Side-chain swaps in an antibody Fv against a cupin domain-containing protein

The starting design is an antibody Fv modelled against a cupin domain-containing protein. All structures and binding effects described here are inferred by computation, not observed.

Target: MEKFSKLSVNESEPRTELHEQLGLTGSEISVNSMPAGAQVPFVHSHKQNEEVYGVLAGEAVMTLDGEDVVLKKGDWLRVSPDVKRQLRAATGGPVTFVCIQTKAGSLEGYTVDDAVIA

Starting design: VH: QVQLVESGGGVVRPGRSLRLSCAASGFTFSKYSMNWVRQAPGKGLEWVAYIKYDGSKKYYRDSVKGRFTISRDDSKNTLYLQMNSLRTEDTAVYYCARLTRDTPWITEENDGYGVWGLGTTVTVSS VL: DIVMTQSPLSLSVTPGEPASISCRSSQSLFKNVYYISLDWYLQKPGHSPQLLIYLVYKRASGVPDRFSGSGSGTEYTLKISRVEAEDVGVYYCMQEVKYPITFGQGTKLEIK

The two are predicted to dock like this:
Amino acid sequence: MEKFSKLSVNESEPRTELHEQLGLTGSEISVNSMPAGAQVPFVHSHKQNEEVYGVLAGEAVMTLDGEDVVLKKGDWLRVSPDVKRQLRAATGGPVTFVCIQTKAGSLEGYTVDDAVIA
Amino acid sequence: QVQLVESGGGVVRPGRSLRLSCAASGFTFSKYSMNWVRQAPGKGLEWVAYIKYDGSKKYYRDSVKGRFTISRDDSKNTLYLQMNSLRTEDTAVYYCARLTRDTPWITEENDGYGVWGLGTTVTVSS
Amino acid sequence: DIVMTQSPLSLSVTPGEPASISCRSSQSLFKNVYYISLDWYLQKPGHSPQLLIYLVYKRASGVPDRFSGSGSGTEYTLKISRVEAEDVGVYYCMQEVKYPITFGQGTKLEIK
Repeated sequence: MEKFSKLSVNESEPRTELHEQLGLTGSEISVNSMPAGAQVPFVHSHKQNEEVYGVLAGEAVMTLDGEDVVLKKGDWLRVSPDVKRQLRAATGGPVTFVCIQTKAGSLEGYTVDDAVIA
Repeated sequence: QVQLVESGGGVVRPGRSLRLSCAASGFTFSKYSMNWVRQAPGKGLEWVAYIKYDGSKKYYRDSVKGRFTISRDDSKNTLYLQMNSLRTEDTAVYYCARLTRDTPWITEENDGYGVWGLGTTVTVSS
Repeated sequence: DIVMTQSPLSLSVTPGEPASISCRSSQSLFKNVYYISLDWYLQKPGHSPQLLIYLVYKRASGVPDRFSGSGSGTEYTLKISRVEAEDVGVYYCMQEVKYPITFGQGTKLEIK
């Protein structure tokens, strides 16, 4: 495995999953570009992984166990594994968002003693 | 209205070549991946080949790989299938189709997804 | 290759009665929630195929609401709540999750 890797995302692609191209071992990350009014095809949940959604441009609506939550540029949302979710872009324009998927409870390497100052 | 019209079919002997064309209209051809599907007489549907909207990916069924070449000319809104070394088992009606989705997203407007042409008949016989 | 198996291969239905066609895949069609695709097509006599259902559940534009799709994993179903004369033809399921793209064998629907 390389010590580091770099990928430039083409935002004209509707969805880019990063884990294979970057060789990620702890998370899946996607960059997503949805046209106005588009939606994720299925309501879904996860068995063990939590997700974090970050909106980089535009506006989306996330339905979470039947409750709508508006996400605009700069908003970040954590979704627990068992929550049923479906995201759609607002009708007024496209949305660009990042989704980060990790195993819930796996944040072990980010502790007070993990960082090493040169 | 999304429309696909195939041409170039005919009757040829085994080992010969044909080039099929598919004229597209009613949508921005360069934005969509395209496919060829065939149907032998009295048989079901069989996928043949795929070309991505930007031409960067091509896939073929194993039985035609190395003999058939899919291509596109976006300036003419035309999809092609070059068929070399034709065999009797290639006898079929050939359709071009917008068969595959280019985005995981559901939009309110899905016009033209799953649209097939009228078909052109290829008969390979000795 | 993912083998798509339809059942029944032929069915005869009295007008106004329901019909159900199943499609089973040799592998799960669930890659992830963004890449699940099982489509249903109808080929009427003398015509090219027309899309009925895509993404397992979604009705194509202009398709009557008596058509519905369901399923997950390896088992999928097309239902017609009330069969009409214009529904005759051959029905195909199709997957595009993995190349090669594959179709079921077809189910011929006739009016009794």

Numbering is sequential along each chain rather than by antibody convention. Binder residues are marked VH or VL, and all others belong to the target.

CDR-H3 lies across the target's loops and a neighbouring strand. VH W105 rests against P14, N32, S33, M34 and V40 and hydrogen-bonds to the target backbone, while VH I106 pairs its backbone with that of Q39. VH T103, VH P104 and VH T107 add flanking contacts, and VH Y53 in CDR-H2 hydrogen-bonds to E13. CDR-L1 and CDR-L2 together cover R15, V40, F42 and H44.

1. The first round combines VH W105I and VH I106H, replacing the tryptophan beside P14 and M34 and the isoleucine that meets Q39 and P41. The pair is predicted to destabilize the complex severely and is dropped. No reliable pose emerges, so new contacts cannot be described. Losing the broad aromatic surface is a plausible cause, though the polar histidine may contribute.

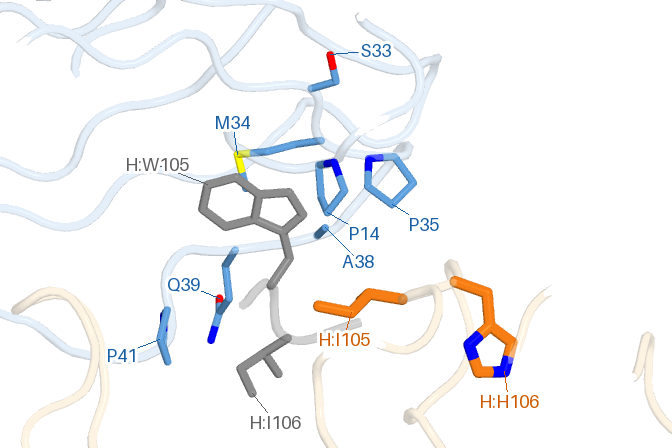
VH W105I and VH I106H laid onto the starting pose, with old side chains gray, new ones orange, and target residues including P14, M34, Q39 and P41 blue. In every panel, a dashed line is a polar contact in that particular model; the text goes by what most predictions agree on, which may be fewer bonds.

2. VH W105F puts a smaller ring in place of the same tryptophan. Predicted binding is essentially unchanged, and tryptophan stays. Phenylalanine gives up the hydrogen bonds but touches P14, N32, M34, Q39 and V40, while CDR-L1 gains contacts with R15 and E17. Aromatic packing may matter more here than the indole's hydrogen bonding.

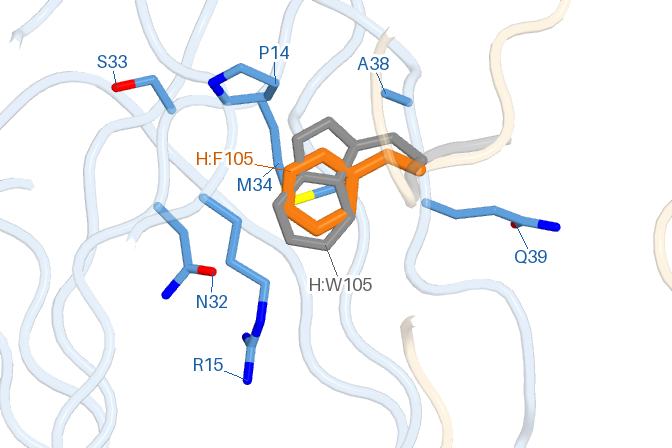
VH W105F among P14, N32, S33, M34 and Q39.

3. VL Y57F removes the hydroxyl from a CDR-L2 tyrosine that leans on F42. The variant scores level with the start and is set aside. The new ring makes no lasting contact, but neighbouring VL K58 now touches P41 and hydrogen-bonds to its backbone, perhaps compensating.

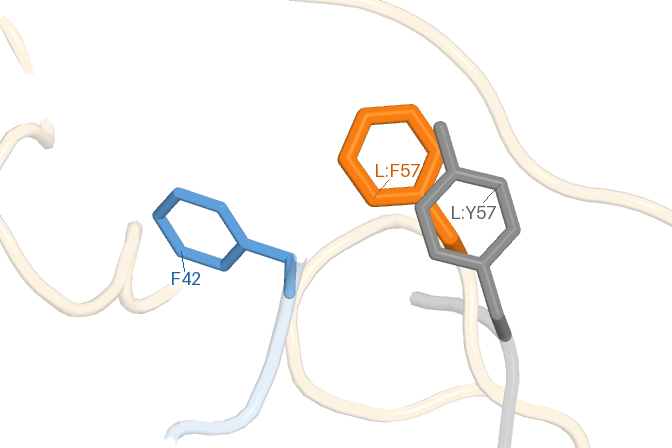
VL Y57F beside F42.

4. VH Y32S in CDR-H1 and VL K58F in CDR-L2 replace two residues without stable target contacts. Together they are expected to enhance affinity, giving the best design so far. The serine remains unengaged, whereas the phenylalanine settles against P41 and F42, and VL L55 also reaches P41. Covering this nonpolar patch is the likely benefit, although neither swap is tested alone.

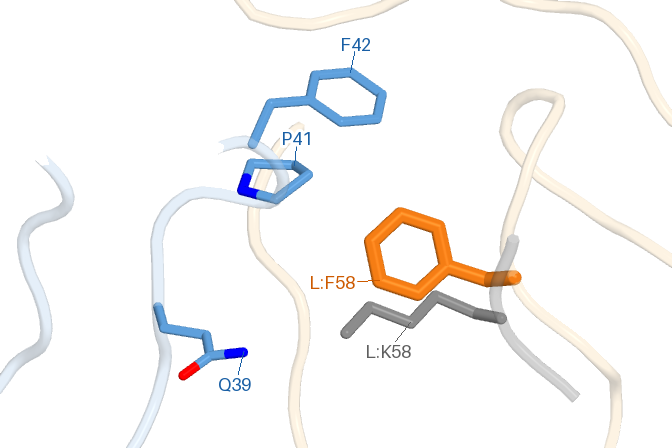
VL K58F near Q39, P41 and F42.

5. VL N32D changes a CDR-L1 asparagine that only grazes E17, and VL Y57L replaces the tyrosine on F42. Predicted binding hardly moves, so neither is kept. Leucine maintains the F42 contact. Aspartate forms a salt bridge with R15 but sits near the negative E17, and VH Y53 loses its bond to E13, so gains and losses may cancel.

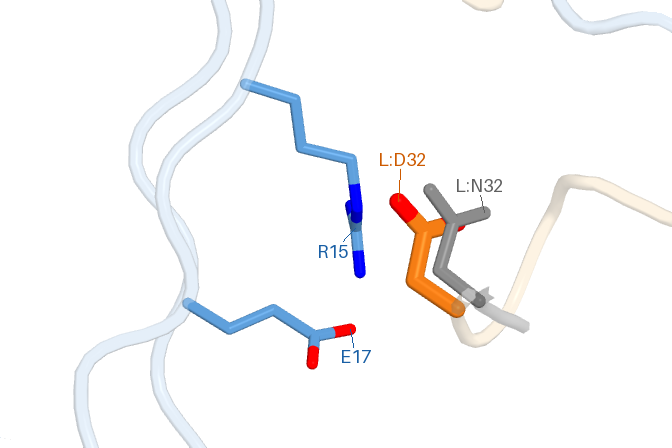
VL N32D with R15 and E17.

6. VH P104W enlarges the CDR-H3 proline that touches P14 and R15, while VL Y57V shortens the side chain on F42. This variant scores far below the best design so far and is discarded. The added tryptophan reaches N32, M34, V40 and F97, and VH W105 loses R15, N32 and its bond to S33. The valine scarcely reaches F42. The two tryptophans may compete for one site, but the swaps' effects cannot be separated.

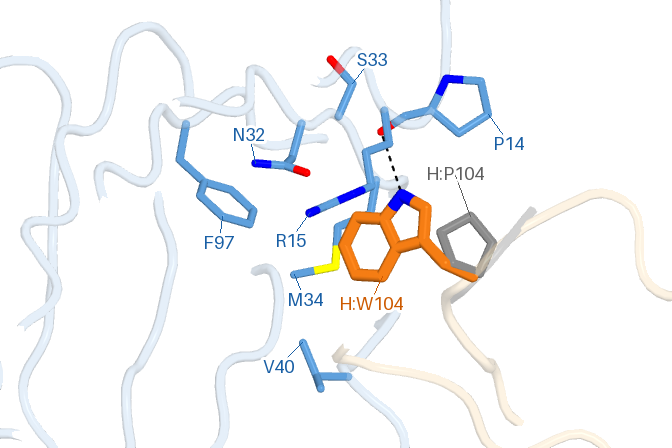
VH P104W among P14, R15, N32, M34, V40 and F97.

7. VH T103M lengthens a CDR-H3 residue lying against P14. No appreciable change in affinity is expected, and threonine remains. Methionine touches both P14 and P35, and VH K52 gains a salt bridge with E13, but VH W105 loses contact with R15. The extra reach seems to offer little net benefit.

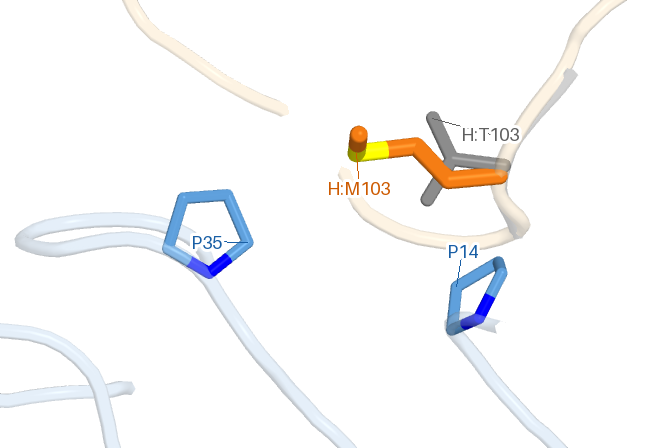
VH T103M beside P14 and P35.

8. VL N32D returns alone, again replacing the asparagine that brushes E17. It scores about the same as the best design so far and is not adopted. The salt bridge to R15 reappears, as does the closeness to E17. With opposite charges adjacent on the target, attraction to one is probably offset by repulsion from the other.

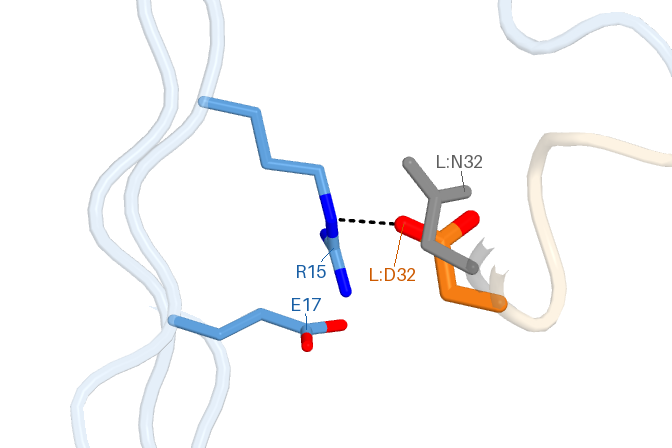
VL N32D near R15 and E17.

9. VL Y35K puts a positive charge in place of a CDR-L1 tyrosine with no settled contact. The swap is predicted to stabilize the complex and is carried forward. Lysine forms a salt bridge with E17, the likely source of the gain. Its long, flexible side chain may let it reach the acid while avoiding R15.

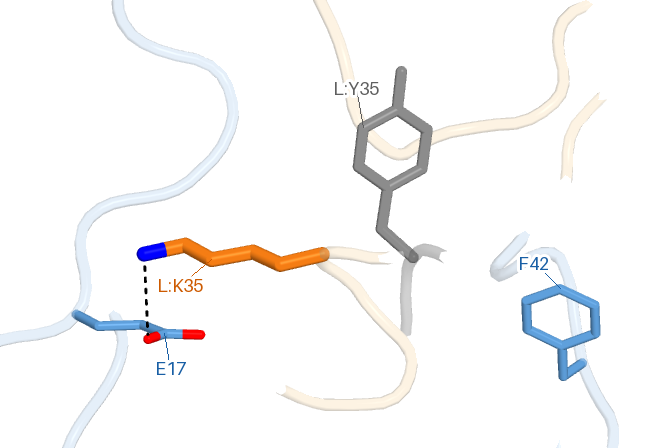
VL Y35K with E17 and F42.

10. VH I106P replaces the isoleucine that bonds to Q39 and touches P41, and VL V33I enlarges a CDR-L1 valine on H44. Predicted binding is sharply reduced, and both are dropped. Proline still touches P41, but the Q39 bond disappears and VL L55 leaves P41. VL I33 meets both F42 and H44. Proline, which lacks an amide hydrogen and restricts the backbone, is the likelier cause, though it is not isolated.

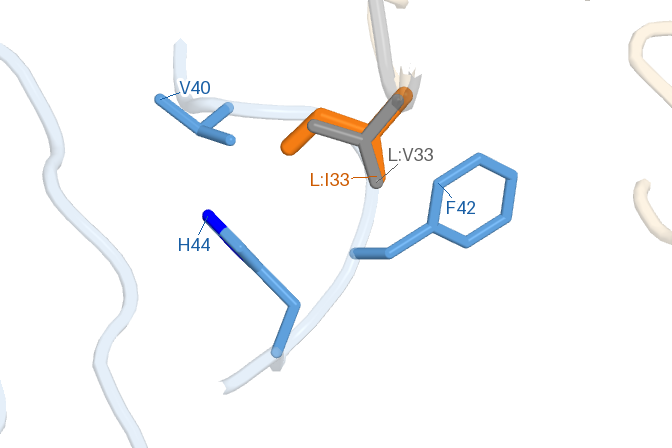
VL V33I near V40, F42 and H44.

11. VH W105Y replaces the tryptophan that now contacts P14, R15, N32, M34 and V40 and bonds to the S33 backbone. The swap is expected to reduce affinity, so tryptophan stays. Tyrosine hydrogen-bonds to N32 and the P14 backbone, but its packing is limited to P14, M34 and V40. Since phenylalanine is tolerated in round 2, the cost may lie in fitting a hydroxyl into this partly nonpolar site.

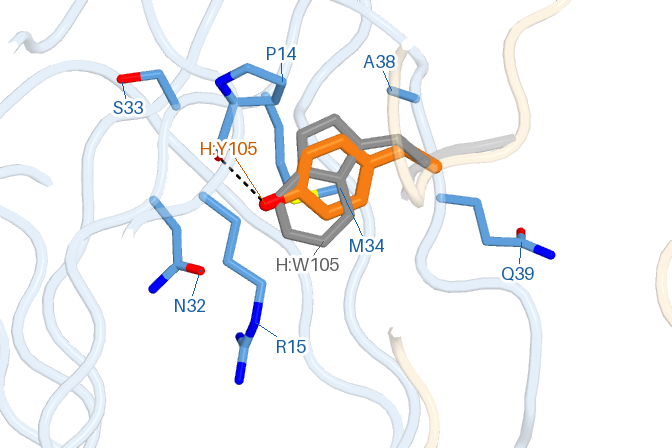
VH W105Y among P14, R15, N32, S33 and M34.

12. VH I106P is now paired with VL K35N, altering the residues that bond to Q39 and E17 respectively. The combination is predicted to destabilize the complex greatly and is rejected. The backbone bond again vanishes, a neutral hydrogen bond replaces the E17 salt bridge, and VH W105 loses R15. Both proline variants point to the importance of the Q39 pairing, though the lost charge may also matter here.

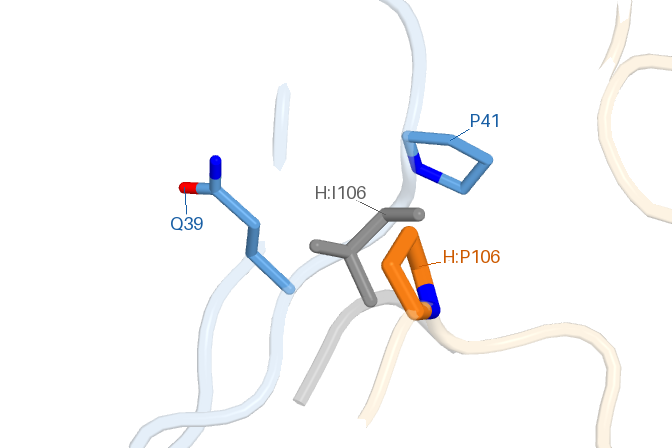
VH I106P beside Q39 and P41.

13. VL Y34T shrinks the CDR-L1 tyrosine spanning R15 and V40. It scores below the best design so far and is not retained. Threonine touches and hydrogen-bonds to R15 but no longer reaches V40. The new bond apparently cannot replace a ring that covers both residues.

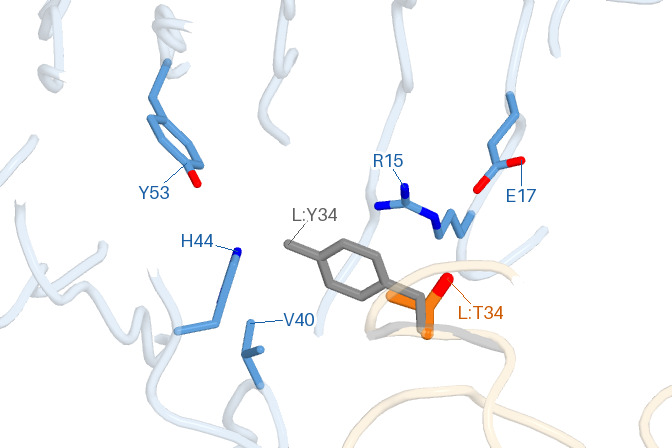
VL Y34T with R15, E17, V40, H44 and the target's Y53.

14. VH K31S removes a CDR-H1 lysine that has no regular partner on the target. Predicted binding is about the same, and lysine is kept. Serine finds no partner either, suggesting that this position contributes little to recognition.

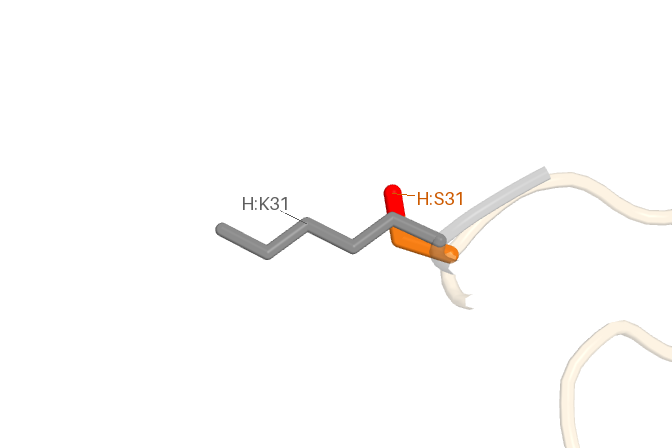
VH K31S, with no target residue near enough to draw.

15. VL V97F enlarges a CDR-L3 valine that makes no persistent target contact. Predicted binding is improved, and the variant becomes the best design so far. Phenylalanine also stays off the target, but VL K31 takes over the E17 salt bridge from VL K35, and VL V33 gains F42. An indirect adjustment of CDR-L1 is possible, though the contacts do not establish the cause.

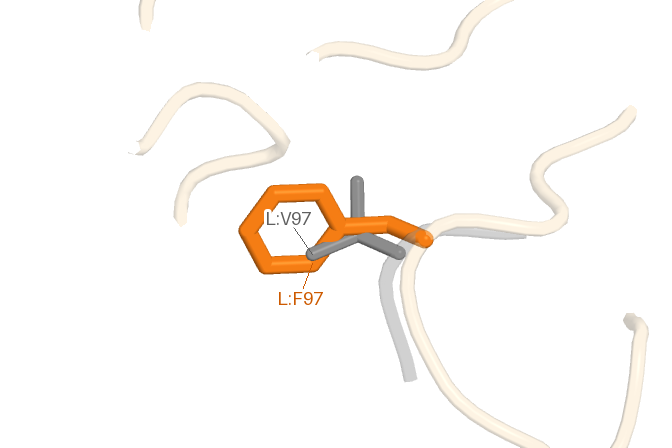
VL V97F, with no target residue close enough to show.

16. VL Y34R exchanges the tyrosine on R15 and V40 for a long, positive side chain. It is expected to reduce affinity, and tyrosine stays. Arginine touches the like-charged R15 and misses V40, while VL K31 and VL N32 lose their bonds to E17 and VL V33 leaves F42. As with threonine, lost ring packing is a likely cost, here perhaps compounded by repulsion.

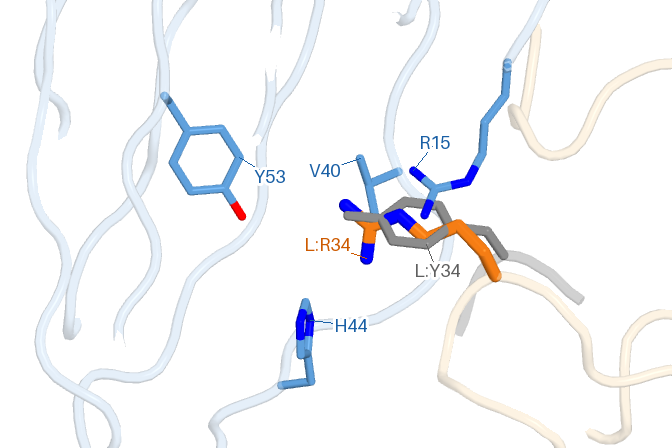
VL Y34R with R15, V40, H44 and the target's Y53.

The best design overall comes from round 15. It carries VH Y32S, VL Y35K, VL K58F and VL V97F, has a confidently modelled interface, and scores far above the start.

Final design: VH: QVQLVESGGGVVRPGRSLRLSCAASGFTFSKSSMNWVRQAPGKGLEWVAYIKYDGSKKYYRDSVKGRFTISRDDSKNTLYLQMNSLRTEDTAVYYCARLTRDTPWITEENDGYGVWGLGTTVTVSS VL: DIVMTQSPLSLSVTPGEPASISCRSSQSLFKNVYKISLDWYLQKPGHSPQLLIYLVYFRASGVPDRFSGSGSGTEYTLKISRVEAEDVGVYYCMQEFKYPITFGQGTKLEIK

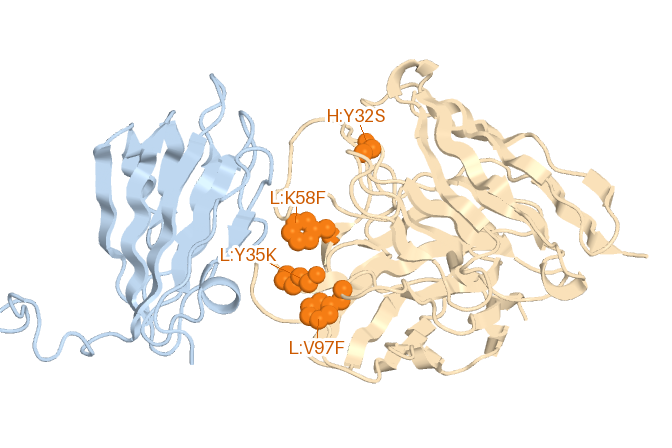
The whole final complex, with the target pale blue, the binder pale orange, and side chains that differ from the start as orange spheres.

Against this target, the predictions favor a CDR-H3 anchored by tryptophan at VH 105, with phenylalanine a tolerated alternative, beside a residue at VH 106 that can pair its backbone with Q39. They favor tyrosine at VL 34 across R15 and V40, and a CDR-L1 lysine within reach of E17. In the final design this is VL K31, which also meets E20. The higher-scoring designs cover P41 and F42 with nonpolar side chains, including VL F58, and phenylalanine at VL 97 appears to help indirectly.

The predictions disfavor tyrosine at VH 105 and threonine or arginine at VL 34. On the less certain evidence of paired swaps, they also argue against tryptophan at VH 104, isoleucine at VH 105, and proline or histidine at VH 106. An acid placed near both R15 and E17 brings no predicted gain, despite its salt bridge.